Researcher: The target is a BlaI/MecI/CopY family transcriptional regulator from a Spirochaetota bacterium: MSRKLLNDLSKRERQIMNIVYRMRNASAKEIQEKIPDPPGYSTIRKLLNILENKGFLKHIKIGLKYIYSPTISRKKAMRSALRQLLETYFDNSIEDAVSALIELKSGDLSDREFNNLISHIEKTRESEEL

The starting design is a 68-residue minibinder: EEFVNLEEIFEIVDRLARRRGLSPRARLAVSVLVLIYRRRQDRPFTPAEVEEATDVLIDVLEEEAAAQ

Co-folded model of the target and the binder:
């Protein structure tokens, strides 16, 4: 029973968590106002309930409103996500990452070249899984 | 707010990684991983957010290297 914190969230759930982390706490209305292409208020409340049940948010009640805040500090969540990224792409081994990059040239890089590099790393990871 | 493009992200990451003493290969790895992390967040980043992610990633990498 393995559970990845922010990496296991849907796109909408991640958007909400990012907003709450930036604001440090937020009401459902504040989240709706900040989220791109906002869904309806009832959908925002459903997503907040899901995130709370998953253990990513907690709330307090102030007057008639629930104020949501993260259960895990921003720094700790970022660290966890970045460590997990290393595990995903380099099988938790910096030597494998360095070895894969030795064959790459540093130089005049465009946006296209950056995307190609990302693709190369992903391809290297897939190779090792076979 | 002021969001950075891919070239600006690379410049910020490389500058910080140089300051942290990383080899050229490690700096490239950190740059690519920060870009992938940004893509997974599905939003643009400010310069401060790039700096924060870069420092955290280098801390993680240094811990991994020390554990070997």

How does it sit?

Modeller: All structures and binding outcomes here are computed, not measured. The binder's second helix lays Leu33, Ile36 and Tyr37 across a hydrophobic target surface that includes Leu82, Leu85 and Leu86. Its third helix adds Val56, Leu57, Val60 and Leu61, with glutamates pairing with target Arg74, Arg79 and Arg83. The connecting loop lies near target Arg22.

Researcher: What is your best estimate: does Val56Ile + Val60Leu strengthen, weaken or preserve binding?

Modeller: Strengthens it, by this prediction, so this design becomes the incumbent. Both replacements are in the third helix. Ile56 keeps valine's contacts with target Met78, Arg79 and Leu82, while Leu60 retains Arg79 and Arg83 and adds Leu82. The larger side chains plausibly fill the interface better, but the pose also shifts, and neither can take sole credit.

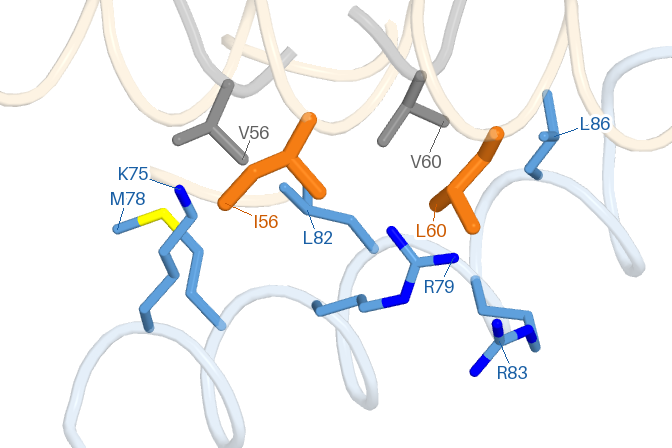
Val56Ile + Val60Leu near target Met78, Arg79, Leu82 and Arg83, with old side chains gray, new ones orange and target residues blue. The close-ups each come from a single predicted structure, whose polar contacts are dashed; the description keeps to bonds found in a majority of the models.

Researcher: Rate Glu64Arg: helps, hurts or neutral?

Modeller: Neutral, as modelled. In the incumbent, this third-helix glutamate only grazes target Leu86. Arginine reaches Phe90 and forms a salt bridge with Asp91, yet these contacts bring no clear benefit, and Glu64 stays.

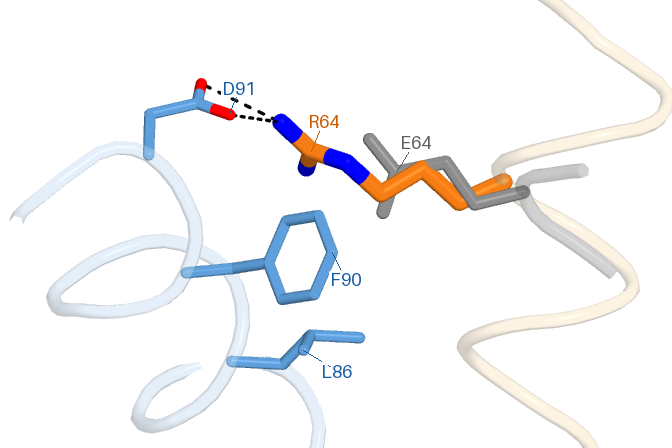
Glu64Arg beside target Leu86, Phe90 and Asp91.

Researcher: Would Leu33Ala make the binder better?

Modeller: Probably not; predicted binding looks unchanged. Leucine on the second helix rests against target Leu85, Leu86 and Tyr89, whereas alanine just brushes Leu82 and Leu85. Binder Leu57 and Leu60 pick up target Leu86, which may compensate. The incumbent stands.

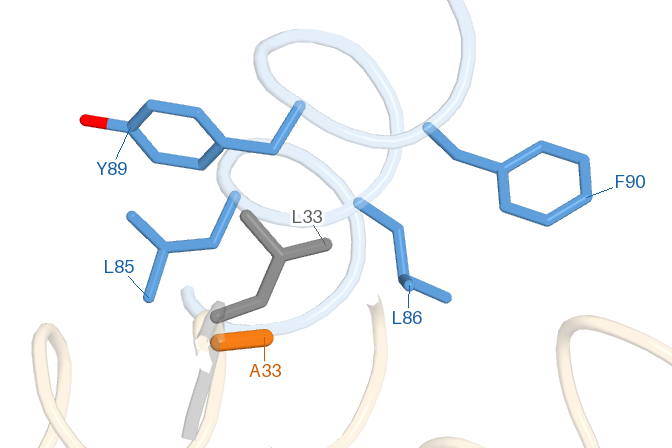
Leu33Ala with target Leu85, Leu86 and Tyr89.

Researcher: Is Arg25Ser + Ala29Phe predicted to be the better binder?

Modeller: No, predicted far worse, and it is dropped. In the incumbent's second helix, Arg25 touches target Ile94 and Glu128 and pairs with Glu95, while Ala29 sits against Phe90 and Ile94. The variant cannot be placed reliably, so its contacts are unknown. Losing arginine's reach, crowding by phenylalanine, or both could be responsible.

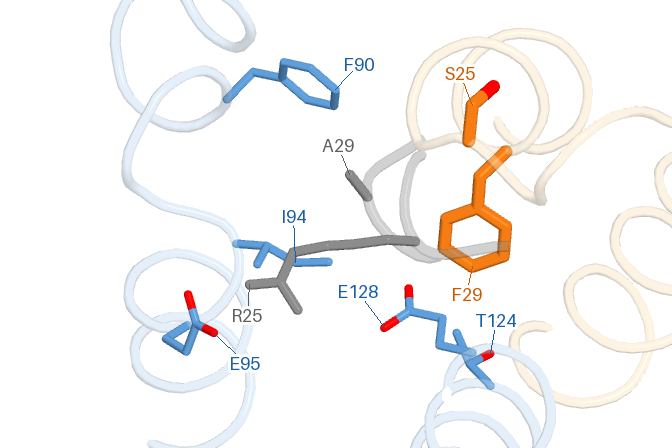
Arg25Ser + Ala29Phe laid onto the earlier design's pose, near target Phe90, Ile94, Glu95 and Glu128.

Researcher: Is binding worse or better with Ala29Phe + Arg40Gln?

Modeller: Neither; it is predicted about the same, so the incumbent remains. Phe29 keeps target Ile94 and exchanges Phe90 for Leu86 and Tyr89. Farther along that helix, Arg40 leans on target Leu85, while glutamine only skims Leu85 and Arg14. Since the ring can fit, suspicion for the previous result falls on Arg25Ser, though that replacement is not isolated.

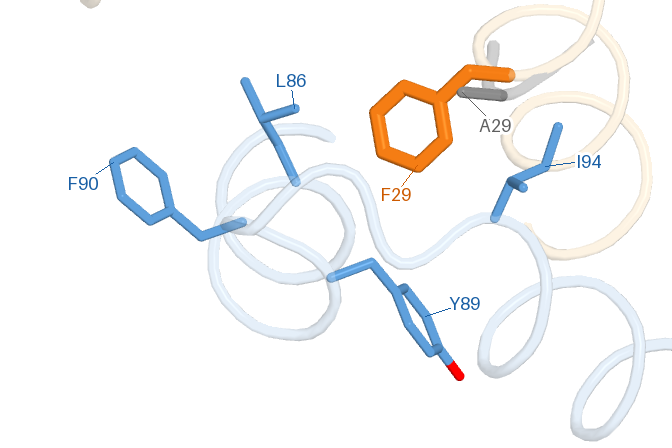
Ala29Phe among target Leu86, Tyr89, Phe90 and Ile94.

Researcher: In which direction does Leu57His push binding?

Modeller: Sharply downward in the prediction, so Leu57 stays. This third-helix leucine meets target Leu82, and with histidine no trustworthy pose emerges. A polar ring may be costly to bury there, or may disturb the binder's own helix packing.

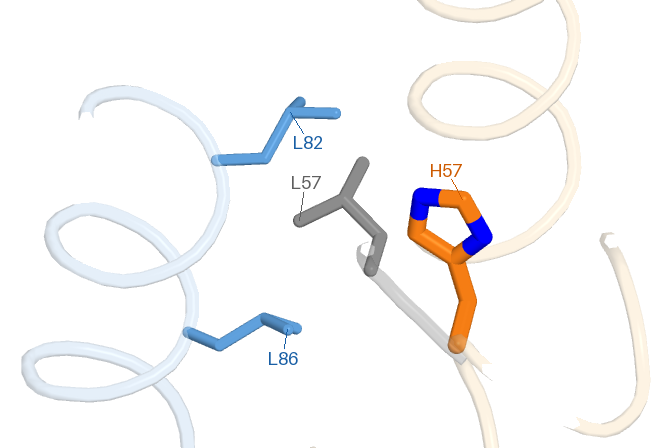
Leu57His near target Leu82 and Leu86.

Researcher: By your estimate, does Asp42Gly strengthen, weaken or preserve binding?

Modeller: Preserves it, according to the calculation. The loop aspartate forms a salt bridge with target Lys11, and glycine makes no lasting contact. That charge pair seems dispensable, but removing it gains nothing, so Asp42 is kept.

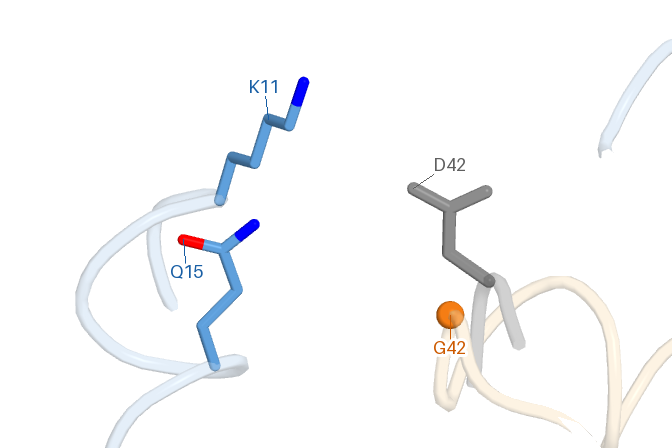
Asp42Gly beside target Lys11 and Gln15.

Researcher: How would you rate Ile36Leu?

Modeller: Neutral, by prediction. Both second-helix side chains touch target Leu85 and Tyr89. Leucine gives up Ala97 and Leu101 for Leu104, while binder Val32 picks up target Leu101. The hydrophobic contact seems simply redistributed, and the incumbent holds.

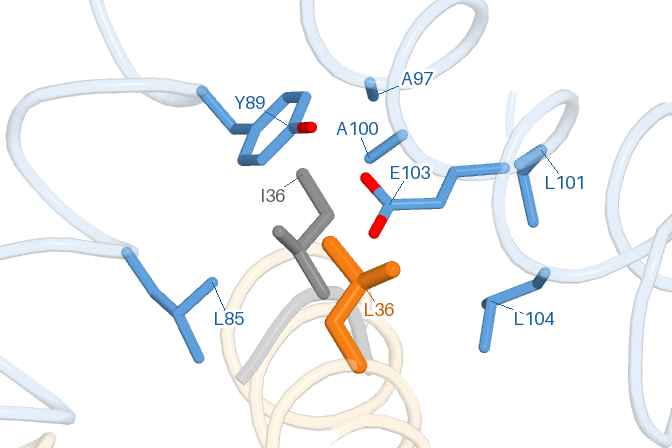
Ile36Leu with target Leu85, Tyr89, Ala97, Leu101 and Leu104.

Researcher: Would Leu28Phe + Asp42Gly improve the binder?

Modeller: Probably not; modelled binding looks unchanged. On the second helix, Phe28 keeps leucine's contacts with target Ile94, Ile121 and Thr124 and adds Val98. Gly42 again forfeits the bridge to target Lys11. Since Asp42Gly alone is neutral, the ring appears to add little. Neither is carried forward.

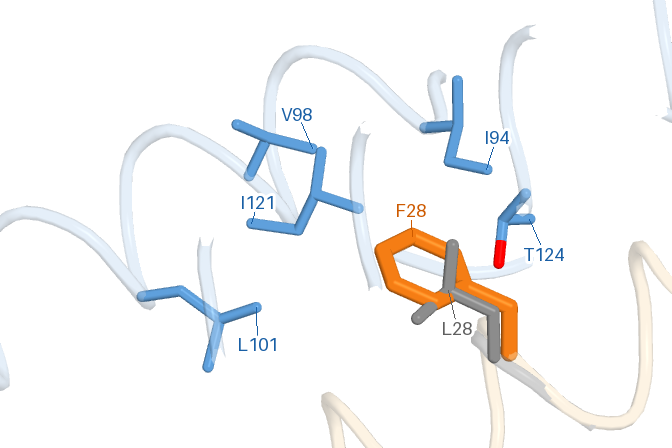
Leu28Phe among target Ile94, Val98, Ile121 and Thr124.

Researcher: Is the Leu60Trp variant predicted to bind better?

Modeller: No, predicted worse, so Leu60 remains. Tryptophan keeps target Arg83 and gains Leu86 but loses Arg79 and Leu82. Nearby, binder Leu61 leaves target Leu86, and binder Glu63 loses its bridge to target Arg79. The bulky ring probably overfills a space that suits leucine.

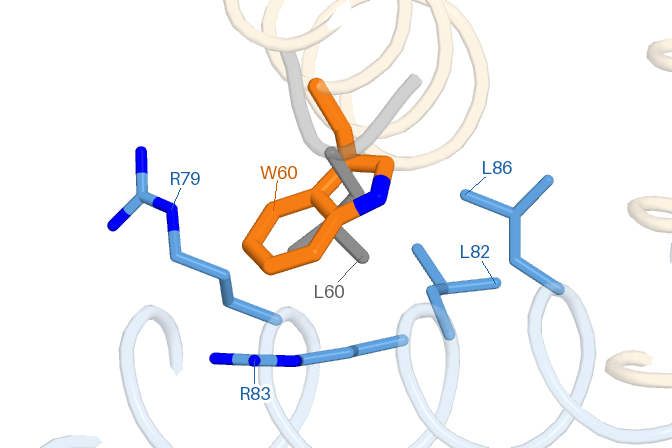
Leu60Trp against target Arg79, Leu82, Arg83 and Leu86.

Researcher: Is binding worse or better with Arg43Met + Glu52Met?

Modeller: Better, as computed, making this the new incumbent. In the loop, Arg43 sits near the similarly charged target Arg22, whereas methionine settles against Gln15, Ile19 and Pro36. On the third helix, Met52 gives up glutamate's salt bridge with target Arg74 but touches both Arg74 and Met78. Binder Asp42 also gains a bridge to target Arg14. Trading repulsion for nonpolar contact is a plausible explanation, though the two replacements cannot be judged separately.

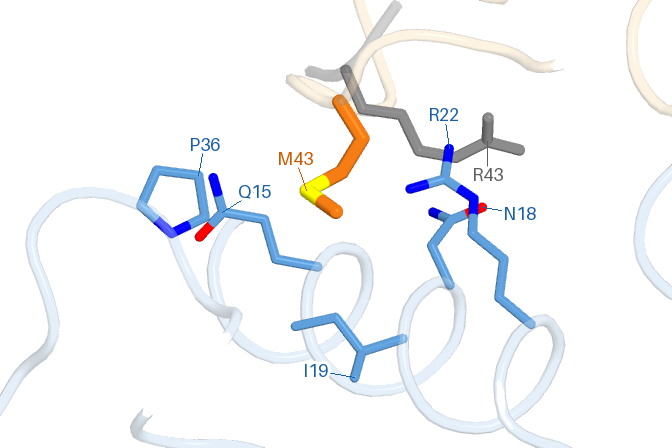
Arg43Met near target Gln15, Ile19, Arg22 and Pro36.

Researcher: On this incumbent, which way does Ile36Leu push binding?

Modeller: Nowhere; the prediction stays put. Isoleucine now contacts target Leu85 and Leu101, while leucine meets Tyr89, Ala100 and Leu101. Again either shape seems to serve this hydrophobic patch, and Ile36 is retained.

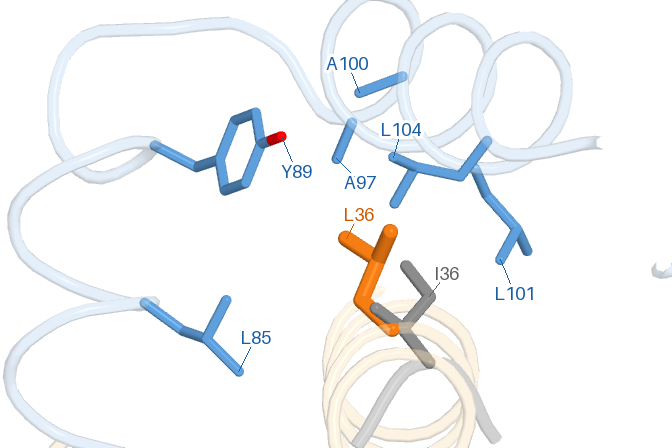
Ile36Leu with target Leu85, Tyr89, Ala100 and Leu101.

Researcher: Does Leu28Phe alone strengthen, weaken or preserve binding?

Modeller: Preserves it, by this computed estimate. The ring exchanges target Ile94 for Val98 and keeps His120, Ile121 and Thr124. There appears to be room for extra bulk but no reward for it, so Leu28 stays.

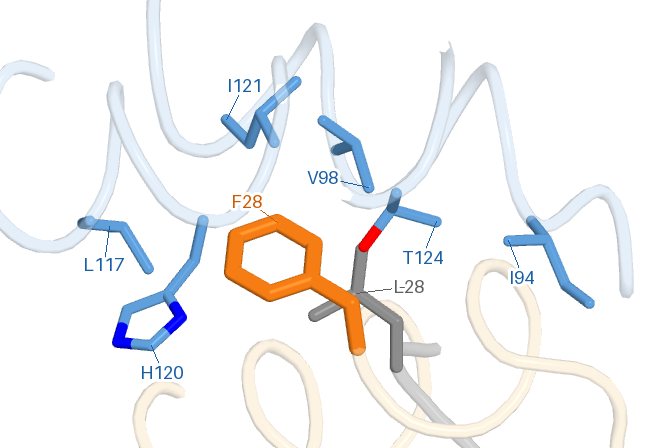
Leu28Phe beside target Ile94, Val98, His120, Ile121 and Thr124.

Researcher: Rate Leu33Val + Arg39Ser: helps, hurts or neutral?

Modeller: Predicted neutral, leaving the incumbent in place. Val33 keeps target Leu85 but loses Leu86 and Phe90. Arg39, also on the second helix, lies along target Leu101, Leu104, Ser106 and Leu109, hydrogen-bonds to Leu101's backbone and pairs with Asp108. Serine meets only Lys105. The contacts do not explain why these losses cost so little.

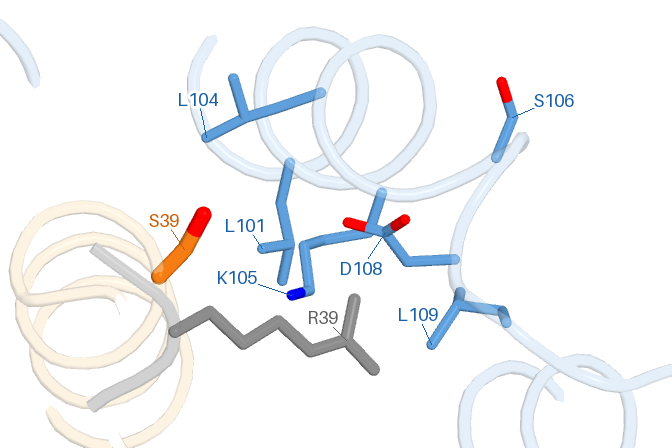
Arg39Ser near target Leu101, Lys105, Asp108 and Leu109.

Researcher: Would Glu49Ile make the binder better?

Modeller: Probably not; predicted binding looks worse, and Glu49 is kept. This third-helix glutamate bridges target Arg22 and Arg74. Isoleucine touches Arg74 and Met78 but cannot balance their surroundings' positive charge. Binder Asp42 and Met43 also lose contact with target Gln15, and Asp42's bridge to Arg14 disappears. The acid may help hold the neighbouring loop against the target.

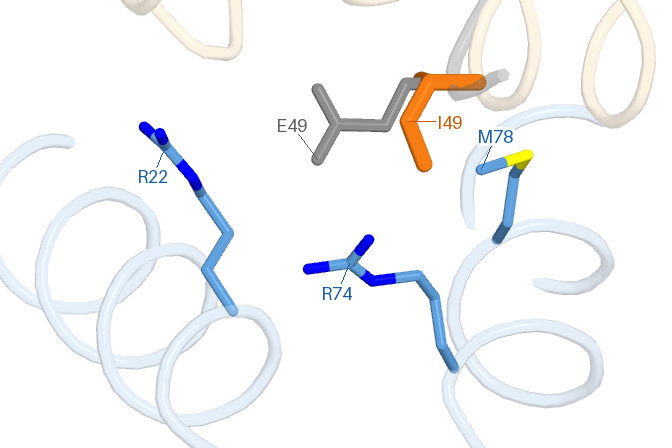
Glu49Ile with target Arg22, Arg74 and Met78.

Researcher: Is Gln41His predicted to be the better binder?

Modeller: Yes, predicted better, and it becomes the incumbent. At the end of the second helix, glutamine hydrogen-bonds to target Asn18. His41 instead lies against Arg14 and Asn18, with a backbone hydrogen bond to Gln15. Binder Arg40 gains contact with target Arg14 despite their like charges, and binder Asp42 switches its bridge from Arg14 to Lys11. The flat, polar ring may seat this corner more snugly.

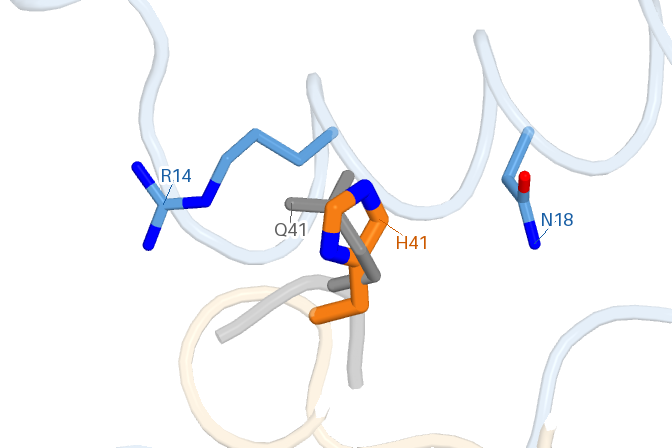
Gln41His beside target Arg14 and Asn18.

Researcher: Which design comes out best overall?

Modeller: The one carrying Gln41His + Arg43Met + Glu52Met + Val56Ile + Val60Leu, predicted to bind far better than the start, with a confidently modelled interface: EEFVNLEEIFEIVDRLARRRGLSPRARLAVSVLVLIYRRRHDMPFTPAEVEMATDILIDLLEEEAAAQ

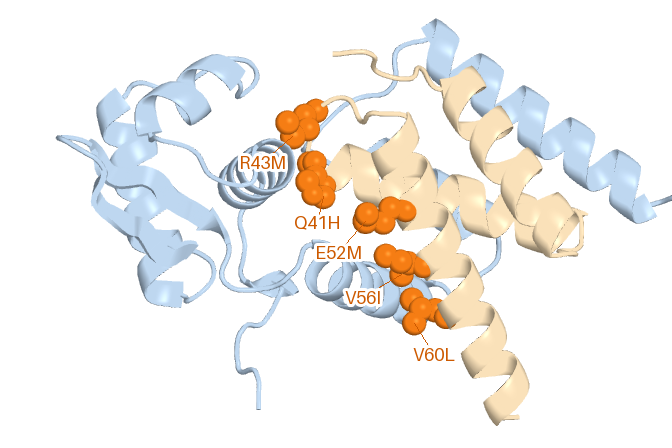
The whole final complex, with the target pale blue, the binder pale orange and side chains that differ from the start as orange spheres.

Researcher: What does this target want from a binder?

Modeller: The predictions favor medium-sized hydrophobic side chains over target Met78, Leu82 and Leu86, supplied by binder Ile56, Leu57, Leu60 and Leu61. Binder Leu28, Val32, Leu33, Ile36 and Tyr37 extend that surface, with positions 28, 33 and 36 tolerating the nonpolar alternatives tried.

Toward the target's positively charged side, they favor an acid at binder position 49 between target Arg22 and Arg74, histidine at 41, and methionines at 43 and 52, judged as a pair. Salt bridges differ in value: those of Glu49 appear important, while that of Asp42 appears optional.

The predictions argue against histidine at 57, tryptophan at 60, isoleucine at 49, and serine at 25 combined with phenylalanine at 29, so keeping Arg25 is the cautious choice.